# Tuning a nanobody against an anti-sigma factor antagonist

The target is an anti-sigma factor antagonist from Pseudomonadota.

Target sequence: MNVKLTFKREDRDNQAVLLRVKGDVTIHTSPRLREELKPLFSASMKEVHVALDDVGFMDSSGIATLVEGLQWARMTGGHFVLSGLSENVRDVFELAKLDTVFDIEDSTA

Starting nanobody, numbered sequentially along the chain: QVQLQESGGGLVQAGGSLRLSCAVSGISVSSANLYWYRQAPGKQRELVAIIMSEGLTLYADSAKGRFTISRDNTKNTVYLQMDNLKPEDTAVYYCNAFRDTDSYWGQGTQVTVSS

Co-folded model of the target and the binder:
Amino acid sequence: MNVKLTFKREDRDNQAVLLRVKGDVTIHTSPRLREELKPLFSASMKEVHVALDDVGFMDSSGIATLVEGLQWARMTGGHFVLSGLSENVRDVFELAKLDTVFDIEDSTA
Amino acid sequence: QVQLQESGGGLVQAGGSLRLSCAVSGISVSSANLYWYRQAPGKQRELVAIIMSEGLTLYADSAKGRFTISRDNTKNTVYLQMDNLKPEDTAVYYCNAFRDTDSYWGQGTQVTVSS
Repeated sequence: MNVKLTFKREDRDNQAVLLRVKGDVTIHTSPRLREELKPLFSASMKEVHVALDDVGFMDSSGIATLVEGLQWARMTGGHFVLSGLSENVRDVFELAKLDTVFDIEDSTA
Repeated sequence: QVQLQESGGGLVQAGGSLRLSCAVSGISVSSANLYWYRQAPGKQRELVAIIMSEGLTLYADSAKGRFTISRDNTKNTVYLQMDNLKPEDTAVYYCNAFRDTDSYWGQGTQVTVSS
């Protein structure tokens, strides 16, 4: 069964972009996240921000895709920021020690 | 109608073992991330272990080497095997399932480790 994962890109000042993600990020949908995320990392982009407020579920494949995004940011010299992690997803990040390598922000109004 | 029921707690001597069970209904344990938390009196609830939907397991530092999370998909049950128990492990242990932005909790089972 195809599970919909949807995205909204919002360009911001200072060479930054916000990508809003809605749905579940799983082994079946993480390739779509990868396709949307990879083009955001260019030499001129200073910040890529992924808002996960509407992500209802994330498995290890979703986390791995975000780790790949961090690697791309490091290769381009940009800043990679996550926000809107649910309490359960944040607990996974903390137990895996990923909270020490990602910039994780609270959701902003 | 997701429901979680913990069992297997009790009183045990330091150095002993217990196996906690979490019987799950309303979702498959293979389609959700399953968590064990604990809360000791006067302390914040803390995460102990996770088994993710694909089977990846993660442990808090306090649990590594002593506790093992596992599951049985045919019984739709998650386990926490606790070995070499210490008085500091005394707490109410909670099973938690996460799916579809919702977090589902059991009622908890008391584990008491006497010195």

However plausible they look, all structures and binding effects here are computed, not measured.

## 1. A32->S/L58->G/F98->Y

Substituting A32->S/L58->G/F98->Y loosens the binder's predicted hold. In the parent, L58 rests against target L95 and A96, F98 against target F57, S86 and N88, and A32 grazes F57. Glycine would remove a hydrophobic contact, but the mutant cannot be placed reliably, and no single substitution can be blamed.

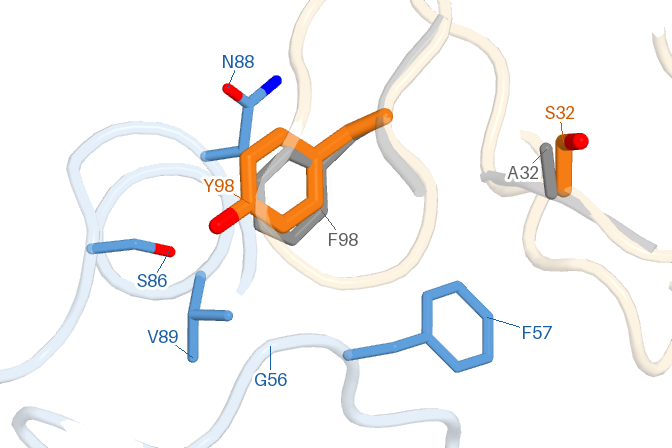
F98->Y and A32->S overlaid on the parent's pose near target F57, S86 and N88, with old side chains gray, new ones orange and target residues blue. Throughout, dashed lines are the polar contacts of just the one model drawn; the description keeps to bonds found in a majority of the models.

## 2. F98->E

For F98->E, the prediction is weaker binding. A charged side chain replaces the ring lying against target F57, S86 and N88. Losing that packing may hurt in this parent, though no dependable pose emerges to show it.

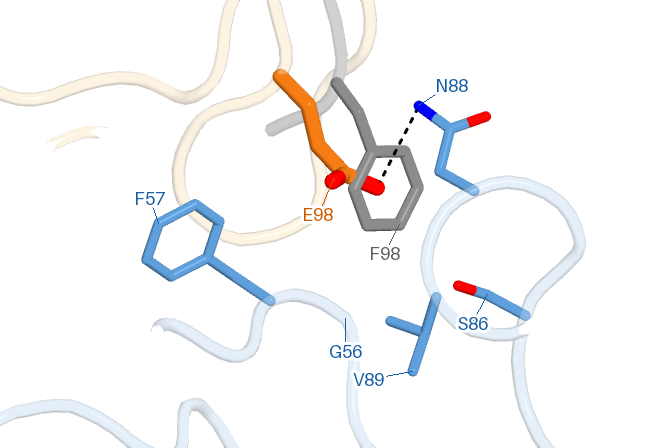
F98->E beside target F57, S86 and N88.

## 3. A32->K

The A32->K mutant's predicted affinity sinks below the parent's. The alanine only brushes target F57, and a long, charged lysine may fit poorly there, but the mutant's placement is uncertain.

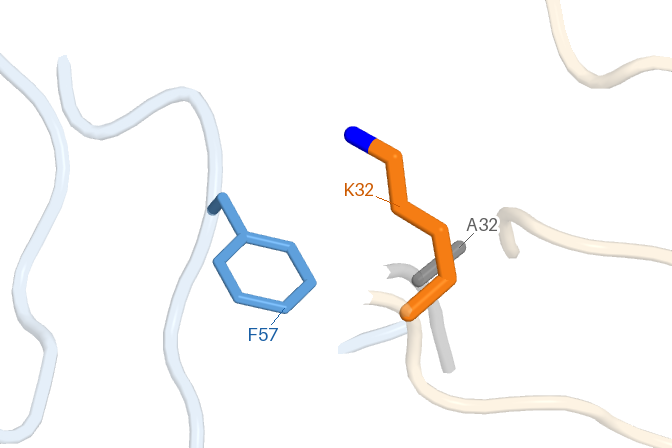
A32->K overlaid on the parent's pose near target F57.

## 4. Y35->W/L58->P/F98->W

Y35->W/L58->P/F98->W is modelled as an affinity-reducing change. The parent's Y35 hydrogen-bonds to the backbone of target N88, a residue that binder F98 also touches. Two tryptophans could crowd this spot, while proline could distort the strand facing target L95 and A96. Without a trustworthy pose, both ideas remain guesses.

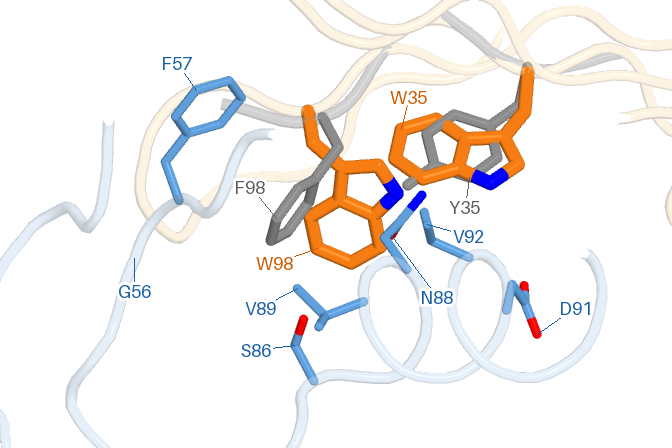
F98->W and Y35->W overlaid on the parent's pose near target F57, N88 and V92.

## 5. M52->F/F98->E/D100->R

With M52->F/F98->E/D100->R, the predicted hold is far tighter, and this mutant becomes the parent. Binder D100 sat near the like-charged target D24, whereas R100 forms a salt bridge with it. Binder F52 keeps methionine's contacts with target D59 and S60 and trades V92 for I63. Binder E98 retains packing only against target N88, whose hydrogen bond with binder Y35 gives way to one with Y37.

Because F98->E alone was unfavorable, the gain plausibly comes from the charge reversal, the new ring or both, though neither is tested alone.

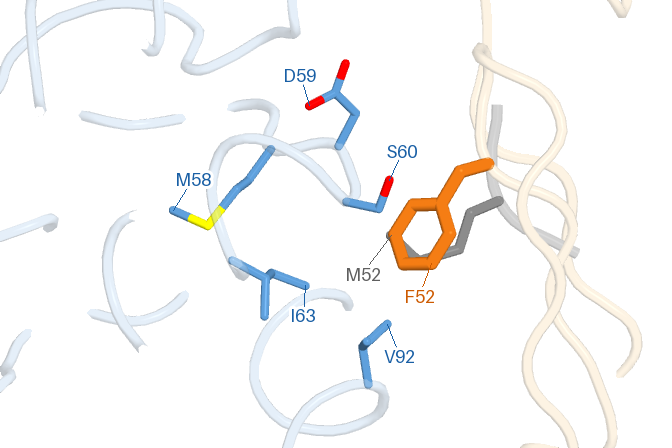
M52->F among target D59, S60, I63 and V92.

## 6. N33->T

The short version for N33->T: much worse predicted binding. The parent's N33 lies against target F57 and hydrogen-bonds to the backbone of target M58. Threonine, shorter and branched, may be unable to make that bond, although the mutant yields no reliable pose.

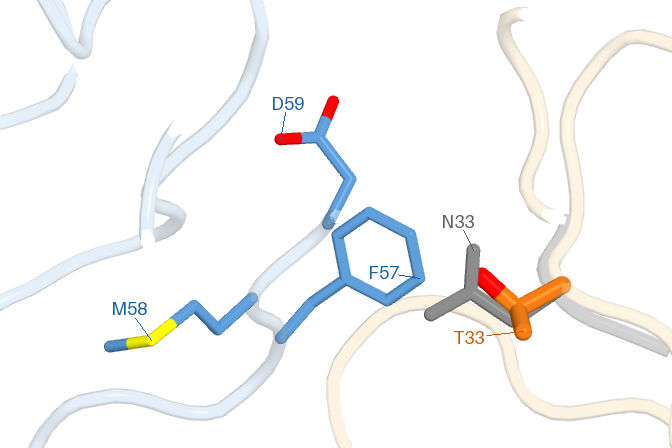
N33->T beside target F57, M58 and D59.

## 7. Y35->R

The Y35->R mutant's computed affinity falls below the parent's. Arginine keeps the packing against target N88 and adds a hydrogen bond to its backbone. However, binder Y37 and N96 lose their bonds to N88, and Y37 stops packing against target D91. The new bond apparently comes at the expense of its neighbors.

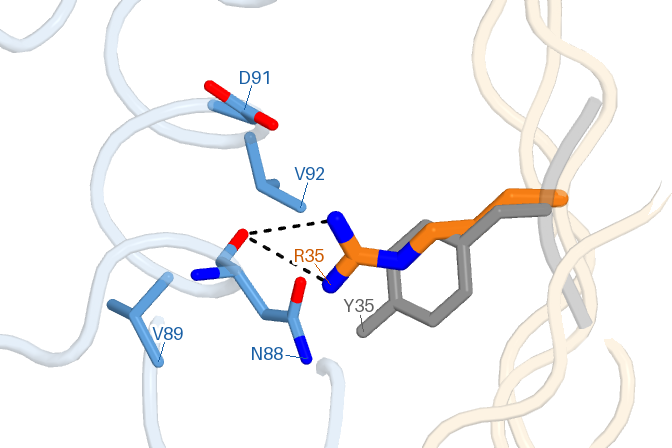
Y35->R near target N88, D91 and V92.

## 8. L56->Y

L56->Y is predicted to enhance affinity and is carried forward. Both leucine and tyrosine lie against target S60. The broad ring with its polar tip may suit that serine better, but the contacts themselves do not explain the gain.

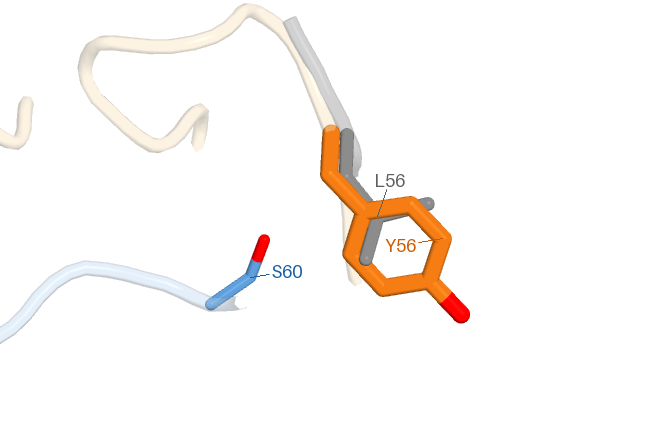
L56->Y beside target S60.

## 9. N33->K/E54->N/R99->K

After N33->K/E54->N/R99->K, the modelled hold is far looser, with no convincing pose. The parent's N33 bonds to the target backbone at M58, and E54 does so at S60 and S61, while R99 merely skims target F57. Removing E54's charge should ease repulsion from target D59, but disrupted hydrogen bonds may outweigh that relief.

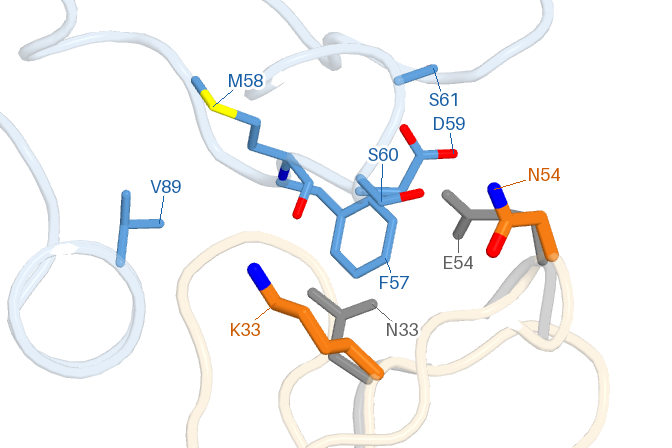
N33->K and E54->N overlaid on the parent's pose near target F57, M58, D59 and S60.

## 10. S31->K

For S31->K, expect essentially no change in binding, so the parent stays. Serine and lysine alike only graze target F57, suggesting that this position lies too near the rim to matter much.

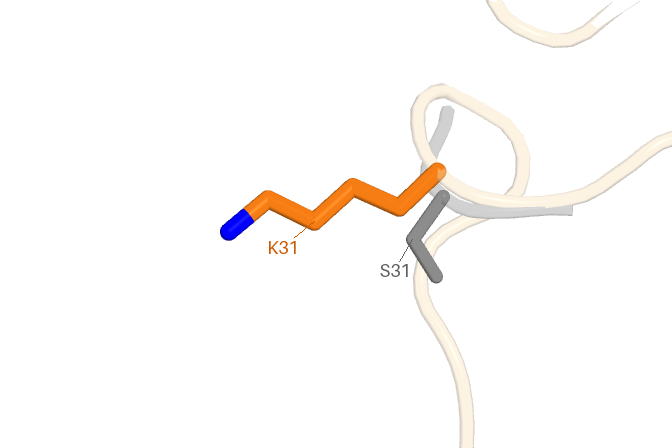
S31->K, with no target residue near enough to draw.

## 11. L58->G/Y59->R/N96->Y

The predicted affinity of L58->G/Y59->R/N96->Y drops far below the parent's. Glycine gives up most of leucine's contact with target L95, which binder position 59 hardly reaches with either side chain. Binder Y96 still hydrogen-bonds to target N88 and now packs against it, while binder E98 stops doing so. Lost hydrophobic contact or crowding around N88 could be responsible.

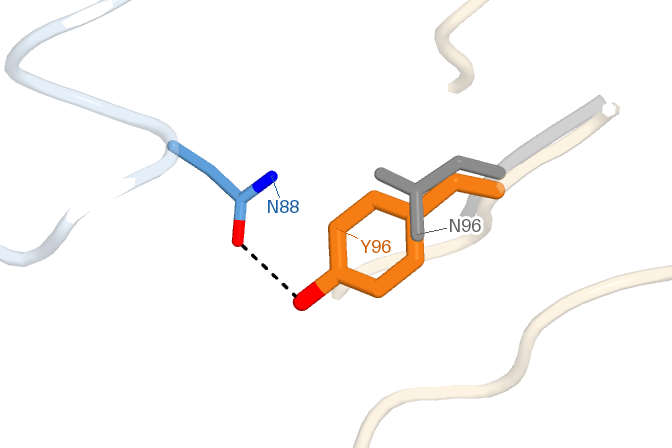
N96->Y beside target N88.

## 12. F52->E

F52->E is computed to reduce affinity sharply, and no pose is dependable. The parent's ring sits against target D59, S60 and I63. Glutamate would probably sacrifice the hydrophobic contact with I63 and bring a repelling charge next to D59.

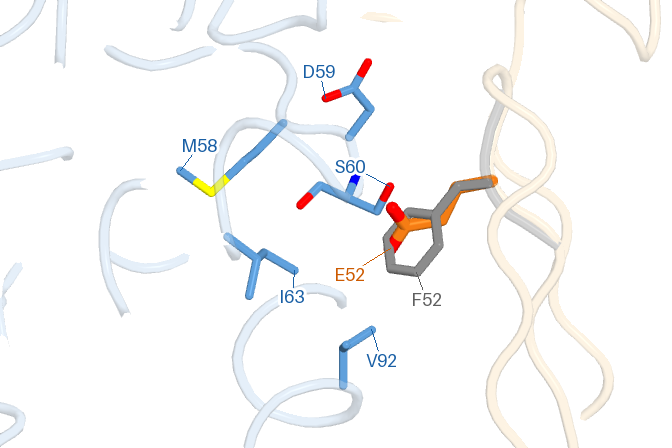
F52->E overlaid on the parent's pose near target D59, S60 and I63.

## 13. S53->G

Changing S53->G loosens the predicted hold. Serine lightly touches target F57 and D59, and glycine reaches only F57. Binder E54 also loses its packing against target S60, although binder R100 gains a backbone hydrogen bond with target G56. Glycine may leave the CDR2 loop too flexible.

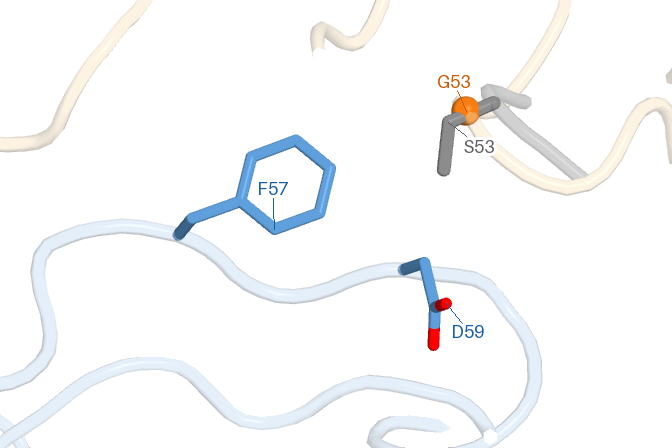
S53->G near target F57 and D59.

## 14. D102->G

For D102->G, the prediction is better binding, and the mutant becomes the parent. Neither residue makes lasting contact with the target, but binder R100 now reaches target V3, and binder S103 hydrogen-bonds to target N88. The benefit seems indirect: glycine may let the CDR3 loop settle more closely.

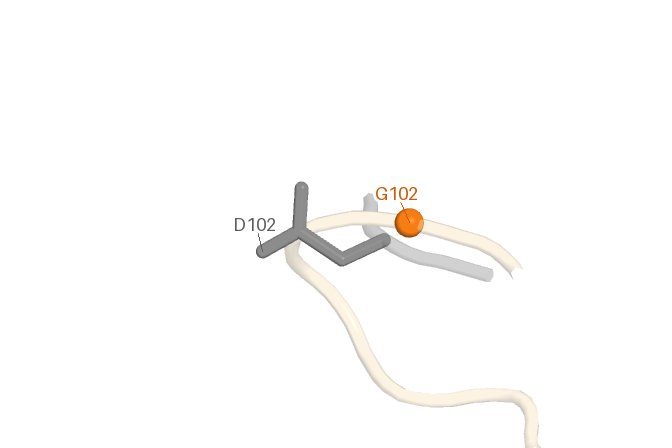
D102->G, with no target residue near enough to draw.

## 15. F52->L/E98->G/R99->K

The modelled affinity of F52->L/E98->G/R99->K sinks far below the parent's. Leucine keeps the ring's contacts with target S60 and V92 but loses D59 and I63. Glycine forfeits glutamate's hydrogen bond to target S86 and its packing against N88, while binder position 99 stays marginal. New contacts from binder I50 to target V92 and L95 apparently cannot compensate, though the substitutions' separate costs are unknown.

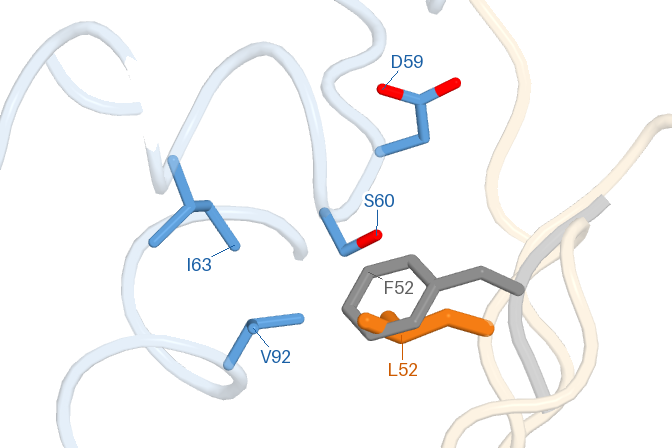
F52->L among target D59, S60, I63 and V92.

## 16. N33->S

N33->S is predicted to be a strongly affinity-reducing change. Serine still lies against target F57 but loses the hydrogen bond to the backbone of target M58. Together with the threonine result, this suggests that the bond needs asparagine's reach and amide group.

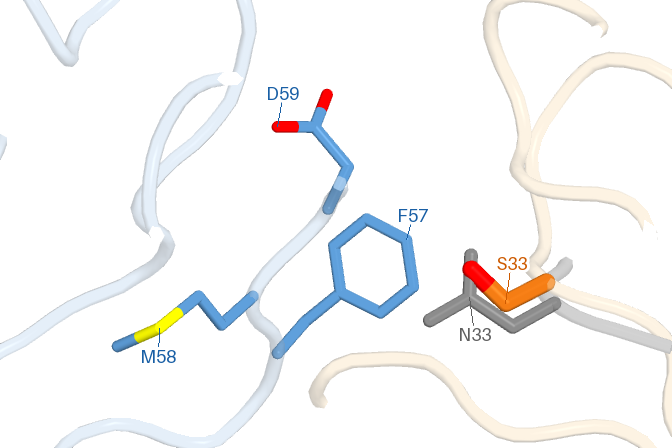
N33->S beside target F57, M58 and D59.

## What the target wants from a binder

The best design carries M52->F/L56->Y/F98->E/D100->R/D102->G. It has a confidently modelled interface and is predicted to bind far better than the starting nanobody.

Final sequence: QVQLQESGGGLVQAGGSLRLSCAVSGISVSSANLYWYRQAPGKQRELVAIIFSEGYTLYADSAKGRFTISRDNTKNTVYLQMDNLKPEDTAVYYCNAERRTGSYWGQGTQVTVSS

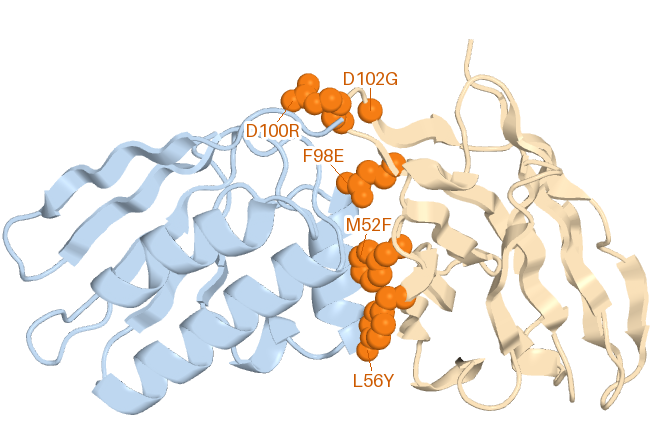
The final complex, with the target pale blue, the binder pale orange and the substituted side chains as orange spheres.

Along target residues F57 to I63, the predictions favor asparagine at binder position 33 to bond with the backbone, phenylalanine at 52 to cover I63 and nearby V92, serine at 53, and tyrosine at 56. Opposite target D24, they appear to prefer arginine at binder position 100, supported by glycine at 102. F52 and R100 arrived together, so their shares of the gain remain uncertain.

On the target helix from N88 to L95, they favor preserving the hydrogen bonds from binder Y37, N96 and S103, with tyrosine at 35 and probably leucine at 58. Binder position 98 depends on context: glutamate is unfavorable alone, yet bonds to target S86 in the final design.

The predictions argue against replacing binder N33, putting charged side chains at binder positions 32, 35 or 52, and trimming side chains that touch the target down to glycine.